# Side-chain replacements in a minibinder against a Reinekea chromosome segregation ATPase

The target is a chromosome segregation ATPase from Reinekea, or possibly one domain of it.

Target sequence: MPKQELKSLFQRLRDHLPEGEASAQQKMLMDHIQYHIHAVDEPDPVDQSLRQSVQTLIEDLESDHPKSAAVAKNILETLAAIGI

Starting minibinder, 94 residues: NSLSKPHRRLDLLVNIFEEVKEEVERRLREGFEDEEEKREFIRRAEERLEFYKEMVRVFREENRHERFSEEERRMLRRIERLIREVERLIRELQ

The two are predicted to dock like this:
Amino acid sequence: MPKQELKSLFQRLRDHLPEGEASAQQKMLMDHIQYHIHAVDEPDPVDQSLRQSVQTLIEDLESDHPKSAAVAKNILETLAAIGI
Amino acid sequence: NSLSKPHRRLDLLVNIFEEVKEEVERRLREGFEDEEEKREFIRRAEERLEFYKEMVRVFREENRHERFSEEERRMLRRIERLIREVERLIRELQ
Repeated sequence: MPKQELKSLFQRLRDHLPEGEASAQQKMLMDHIQYHIHAVDEPDPVDQSLRQSVQTLIEDLESDHPKSAAVAKNILETLAAIGI
Repeated sequence: NSLSKPHRRLDLLVNIFEEVKEEVERRLREGFEDEEEKREFIRRAEERLEFYKEMVRVFREENRHERFSEEERRMLRRIERLIREVERLIRELQ
């Protein structure tokens, strides 16, 4: 159930970083990540930009939102575990 | 970890637009099962393209006072070229 785990982790990320506390770039990056996690099961390959987007978000969050950064790191680890 | 935040953001944007381009090129080669599938793909591709173009606009606004390196300027020009290429490819689908 790696896809379900990713959805749960992303929801936790949203819970730790409410819309009012995220910068415009952070909000857009989270929307991009959400799209790729929650996209319908089309035959679209999960691409390199998903992993890179999560890495970029981690870097952006570490200073002001360490708990959110920690959740994003779990997302990255889960992606790596499934070969993405 | 990128050493420069602008460089890392530009690298991500380049990769995003390259992936959209590759996806549209693949669909041009493989085709669609029916017209509904094609229309849905085109609608989603246009929505994604507009969203990513907005990401570029926000990046430019947040870095409007930044002096970009030669590499970063090259990445911006590549992004602009990729956007035009994707727009052309989507029109070809129609």

The site on the target comprises a helical stretch from Ala24 to His36, an acidic loop bearing Asp44, Asp47, Gln48 and Ser49, and another helical stretch from Gln52 to Asp60. Helix 1 of the binder lies mainly along the latter stretch and the loop, while helix 2 faces the former.

All structures here are models, and every effect on binding comes from calculation rather than experiment. Each design makes one replacement in the parent sequence, meaning the best binder so far, and is compared with it.

## E19I

Glu19, in binder helix 1, hydrogen-bonds to the target's Ser49 and to the backbone of Gln48 and Ser49. It also lies against target Asp47, which shares its negative charge. With isoleucine here, the design is predicted to bind far worse. No reliable model of the complex emerges, but a hydrocarbon side chain is probably a poor partner for this polar loop.

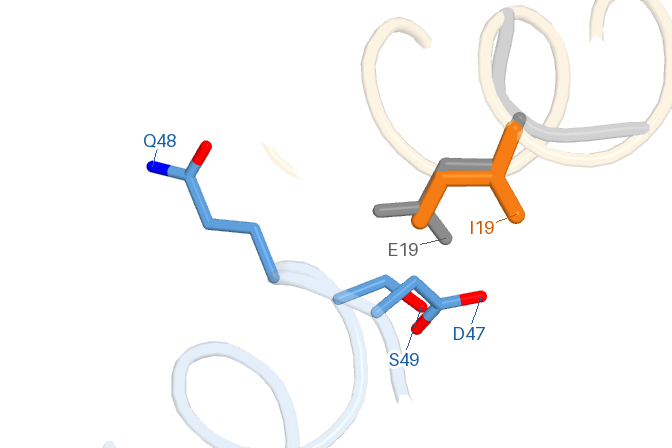
E19I overlaid on the parent pose, with the old side chain gray, the new one orange, and target Asp47, Gln48 and Ser49 blue. The close-ups each come from a single predicted structure, whose polar contacts are dashed; the text goes by what most predictions agree on, which may be fewer bonds.

## L12F

Leu12 of binder helix 1 rests against the target's Gln52, Ser53 and Thr56. Replacing it with phenylalanine is predicted to be harmful. The binder's placement becomes uncertain, perhaps because a rigid ring does not fit the space that leucine fills.

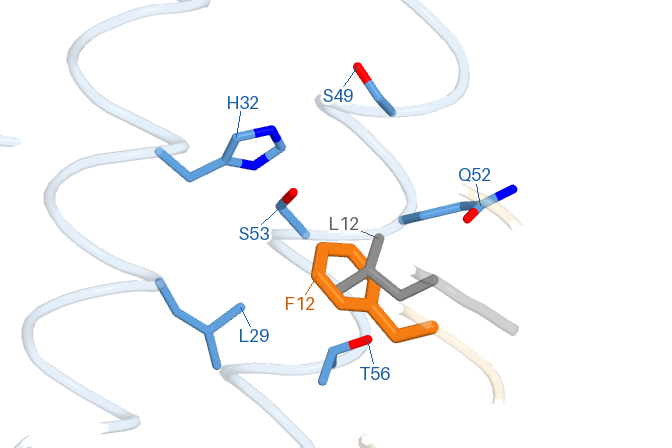
L12F among target Leu29, His32, Ser49, Gln52, Ser53 and Thr56.

## E19L

Leucine now takes the place of binder Glu19, the residue that meets the target loop from Asp47 to Ser49. This design underperforms by a wide margin in silico, and its contacts cannot be assigned. Two differently branched hydrocarbons fare alike, which suggests that lost polarity matters more than shape.

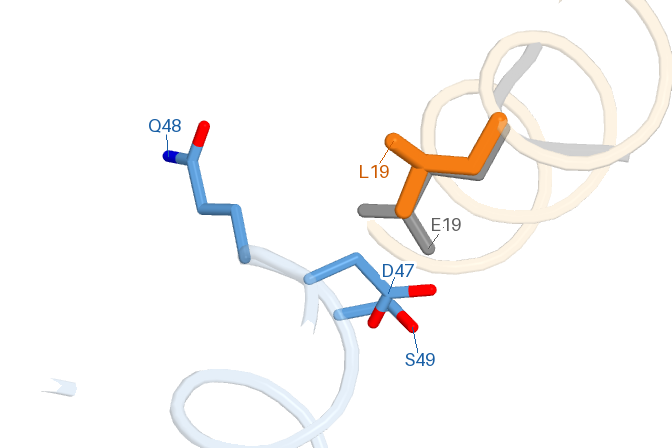
E19L superposed on the parent pose beside target Asp47, Gln48 and Ser49.

## V86I

Val86, in binder helix 3, has no lasting contact with the target. Enlarging it to isoleucine is predicted to be harmless, though no improvement, and it is not kept. Ile86 also stays clear of the interface, which likely explains the indifference.

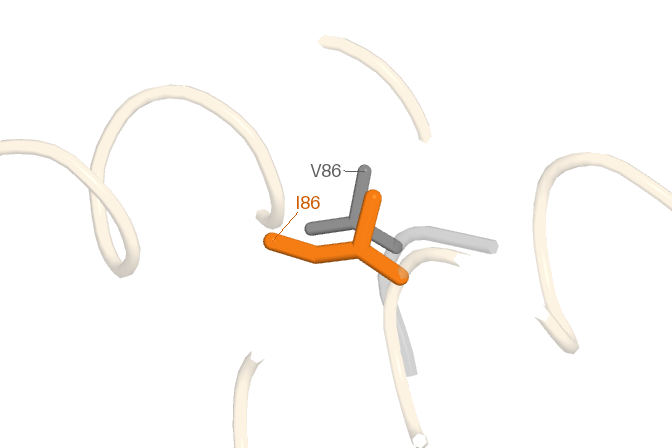
V86I, with no target residue near enough to show.

## E54M

Glu54 of binder helix 2 leans on the target's Met28. The design with methionine at this position is predicted to bind worse and yields no dependable binding geometry. Pairing two methionines might seem attractive, but glutamate may be better able to touch Met28 while keeping a charged tip in water.

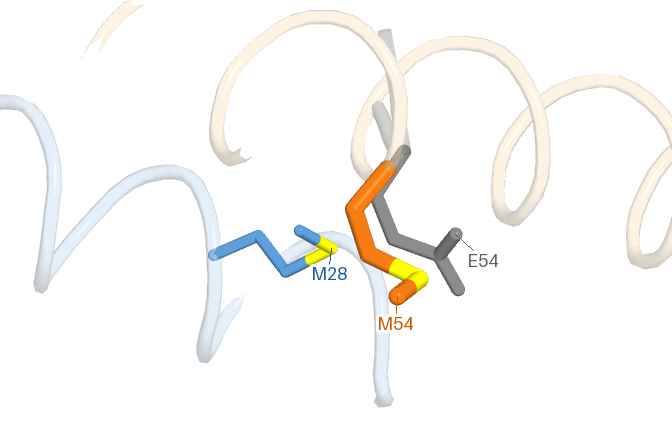
E54M next to target Met28.

## I16S

Ile16, in binder helix 1, lies against the target's His32. Exchanging it for serine is predicted to be harmful. The new contacts are unresolved, although a small, polar side chain presumably covers less of the histidine ring.

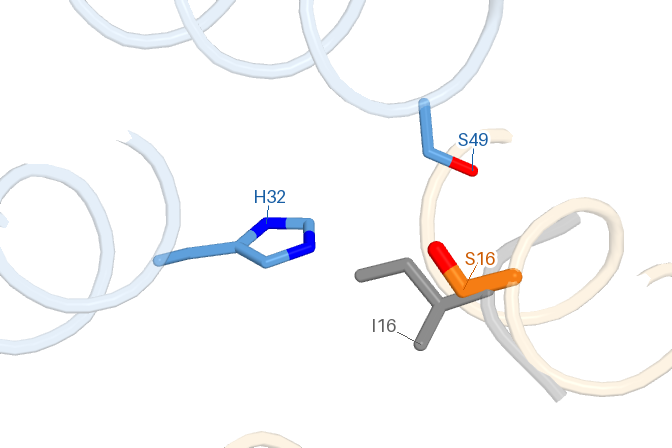
I16S with target His32 and Ser49.

## F59Y

Phe59 of binder helix 2 only grazes the target's Gln25, and tyrosine adds a hydroxyl to its ring. The design underperforms in silico. It cannot be placed on the target with confidence, and the faint original contact does not explain the loss.

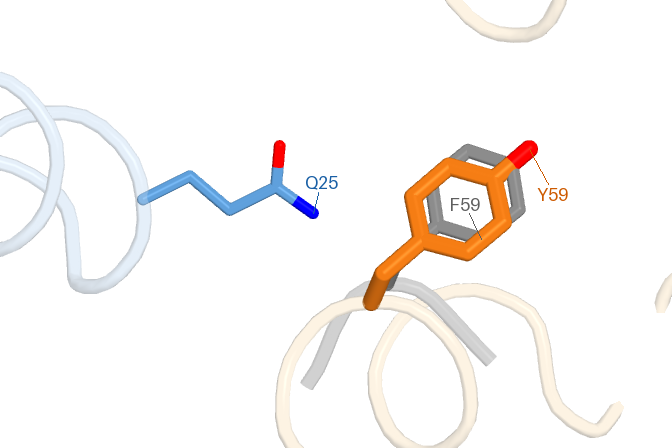
F59Y near target Gln25.

## V58P

Val58, in binder helix 2, nestles among the target's Ala24, Gln25 and Met28. Proline here is predicted to be very harmful, and no trustworthy complex results. Proline lacks the amide hydrogen used in helical hydrogen bonding, so it may distort the helix as well as alter the local fit.

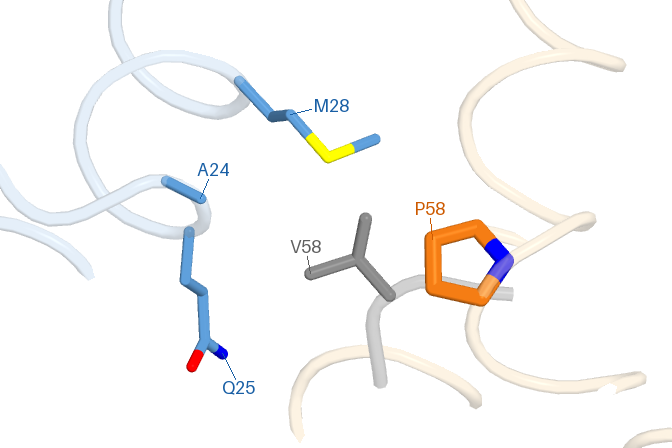
V58P facing target Ala24, Gln25 and Met28.

## R48A

Arg48 of binder helix 2 lies against the target's Tyr35. When it is trimmed to alanine, the design is predicted to bind worse. The bound arrangement is unclear, but a methyl group is unlikely to reach the aromatic ring as the long arginine does.

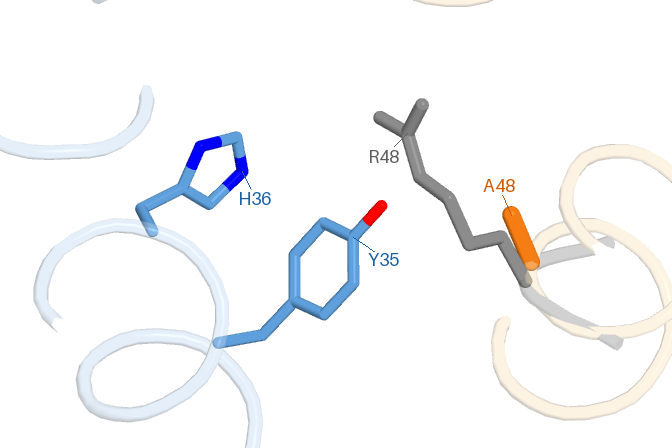
R48A overlaid on the parent pose, with target Tyr35 and His36.

## V58M

Methionine replaces binder Val58 at its contact with target Ala24, Gln25 and Met28. The replacement is predicted to be harmful, and the model settles on no firm pose. Methionine is generally comfortable in helices, so its extra length is the likelier difficulty.

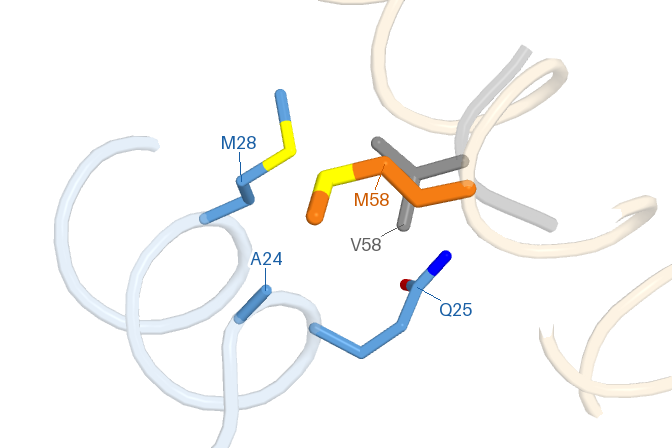
V58M beside target Ala24, Gln25 and Met28.

## S2R

Ser2 sits in a loop at the binder's amino terminus and makes no persistent target contact. Arginine leaves predicted binding about the same, so the starting design remains the parent sequence. Arg2 finds no steady partner either, suggesting that positive charge achieves little away from the site.

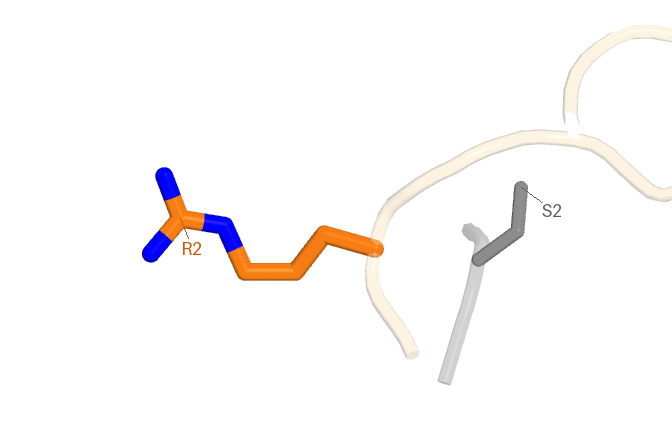
S2R, with the parent binder laid onto the new pose and no target residue within drawing range.

## E19R

Arginine reverses the charge of binder Glu19, which adjoins target Asp47 and hydrogen-bonds to Gln48 and Ser49. The replacement is predicted to be harmless but brings no gain and is not adopted. Arg19 merely brushes Asp47, the loop hydrogen bonds disappear, and binder Arg9 loses contact with target Thr56. Relief of charge repulsion may roughly offset these losses.

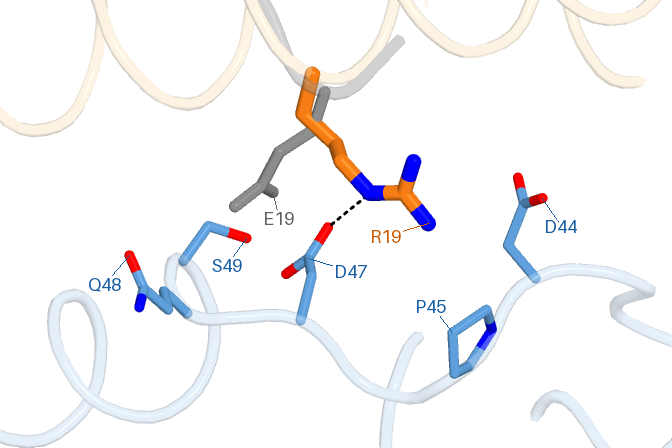
E19R at the target loop residues Asp44, Pro45, Asp47, Gln48 and Ser49.

## E23K

Glu23, a turn beyond Glu19 in binder helix 1, holds its negative charge close to the target's Asp44. With lysine in its place, the design is predicted to bind far better and becomes the parent sequence.

Lys23 makes only a glancing contact with target Pro45, so new packing hardly accounts for the gain. The likely cause is electrostatic: a repulsion is removed, and a positive charge now faces the acidic loop. Unlike Glu19, Glu23 has no hydrogen bonds to the target to give up in exchange.

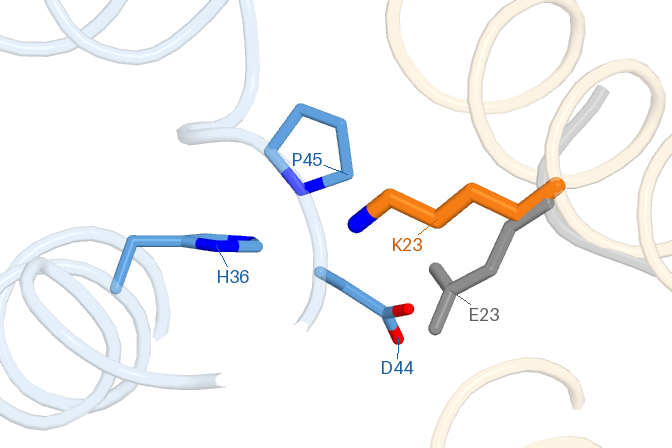
E23K with target His36, Asp44 and Pro45.

## V58E

With Lys23 carried forward, glutamate replaces binder Val58 against target Ala24, Gln25 and Met28. This design underperforms severely in silico.

Glu58 retains only the contact with Met28. Binder Glu62 loses its hydrogen bonds to the target backbone at Ala24 and Gln25, and binder Arg9 leaves target Thr56. New contacts from binder Glu19 and Lys23 to target Val46 and Asp44, respectively, do not compensate. A longer, charged side chain in this snug spot probably shifts the way the binder sits.

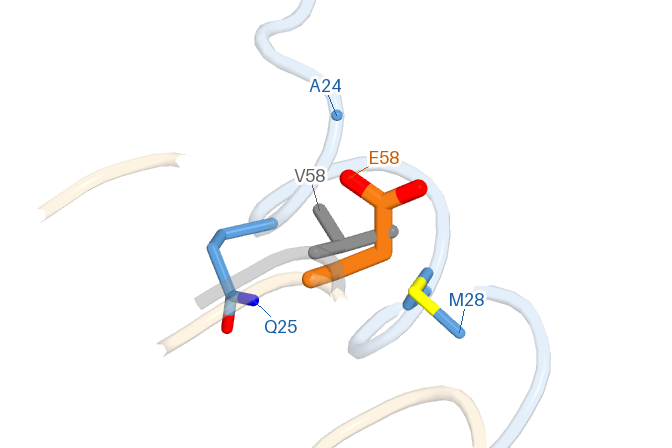
V58E opposite target Ala24, Gln25 and Met28.

## E19N

In the parent sequence, binder Glu19 touches target Asp47, Gln48 and Ser49 and hydrogen-bonds to the latter two. Asparagine is predicted to be neutral in effect and is not retained. Asn19 instead rests on Asp47 and hydrogen-bonds to it. Taken with the isoleucine, leucine and arginine designs, this suggests that the position needs polarity more than a particular charge.

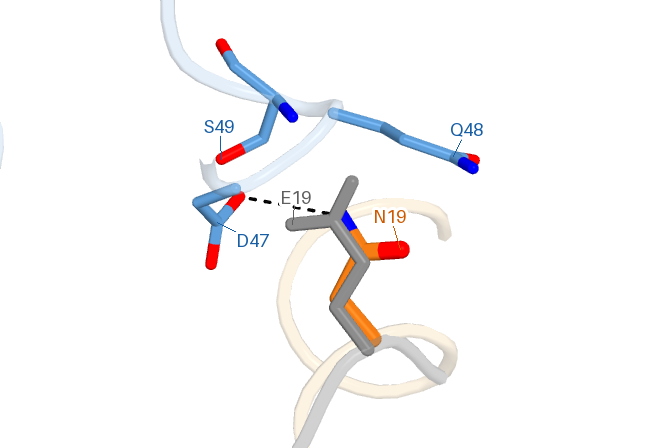
E19N alongside target Asp47, Gln48 and Ser49.

## V58Y

Tyrosine is substituted for binder Val58, the neighbor of target Ala24, Gln25 and Met28. The design is predicted to bind far worse. Tyr58 reaches Ala24 and Met28 but not Gln25. As with V58E, binder Glu62 loses its bonds to the target backbone and binder Arg9 parts from target Thr56. The large ring plausibly prevents the close approach that valine allows.

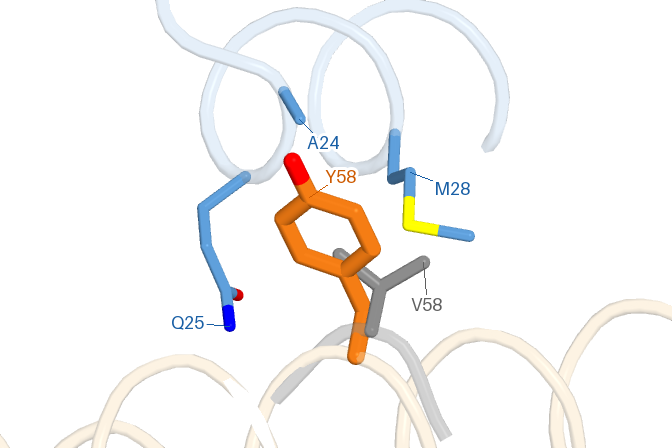
V58Y with target Ala24, Gln25 and Met28.

## I16F

Binder Ile16, which contacts target His32, becomes phenylalanine. The replacement is predicted to be strongly harmful.

Phe16 keeps His32 and also reaches target Ser49. Elsewhere, binder Arg48 gains a salt bridge to target Asp47, while binder Glu62 loses a hydrogen bond to target Gln25. These contacts do not explain so large a loss. Since serine also does poorly, the position may need an aliphatic group of intermediate size.

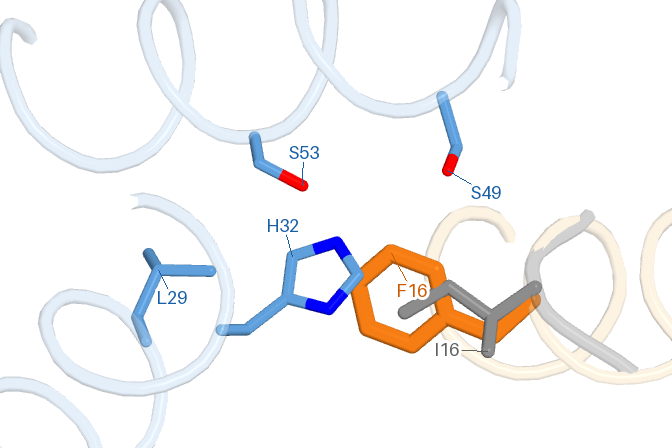
I16F amid target Leu29, His32, Ser49 and Ser53.

## R9W

Arg9 of binder helix 1 hydrogen-bonds to the target's Gln25, touches Thr56 and forms a salt bridge with Asp60. Tryptophan here is predicted to be helpful, and the replacement is kept.

Trp9 lies against target Gln25, Leu29, Thr56 and Asp60, and hydrogen-bonds to Asp60. Binder Asn63 takes over from Glu62 as a hydrogen-bond partner of target Gln25. The indole probably repays the lost salt bridge by covering a broader surface, including nonpolar Leu29, while still offering a donor to the aspartate.

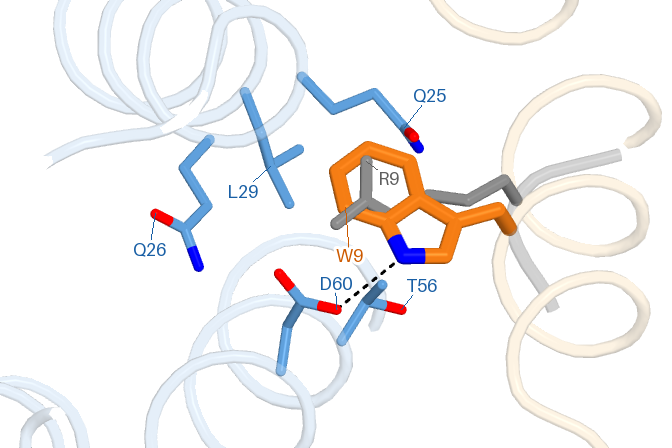
R9W surrounded by target Gln25, Gln26, Leu29, Thr56 and Asp60.

## The final design: E23K with R9W

The best design carries E23K and R9W. It far outperforms the starting binder in silico, and its interface is modelled with confidence. In this complex, binder Lys23 forms a salt bridge with target Asp47.

Final sequence: NSLSKPHRWLDLLVNIFEEVKEKVERRLREGFEDEEEKREFIRRAEERLEFYKEMVRVFREENRHERFSEEERRMLRRIERLIREVERLIRELQ

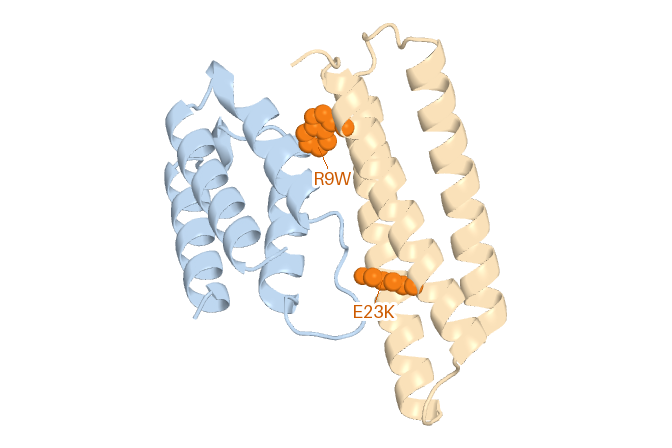
The whole final complex, with the target pale blue, the binder pale orange, and the side chains changed by R9W and E23K as orange spheres.

## What the predictions favor

On binder helix 1, the predictions favor tryptophan at position 9, where it combines broad packing with a hydrogen bond, and medium-sized aliphatic residues at 12 and 16. Facing the target's acidic loop, they favor a polar residue at 19 and lysine over glutamate at 23. Binder Lys5 and Arg8 pair with target Asp60 and Glu59, and binder Asp11 and Asn15 hydrogen-bond to target Gln52, although no replacement tests these contacts.

On binder helix 2, compact Val58 is preferred to every alternative tried, and Arg48, Glu54 and Phe59 each fare better than their one replacement. The binder's Phe51, Tyr52 and Met55, also untested, cover the target helix from Met28 to His36, while its Glu62 and Asn63 hydrogen-bond to target Ala24 and Gln25.

The models argue most strongly against hydrocarbon side chains at binder position 19, glutamate at 23, phenylalanine at 16, and proline or larger side chains at 58. Phenylalanine at 12 and serine at 16 are also disfavored, whereas the replacements at 2 and 86, away from the interface, make little predicted difference.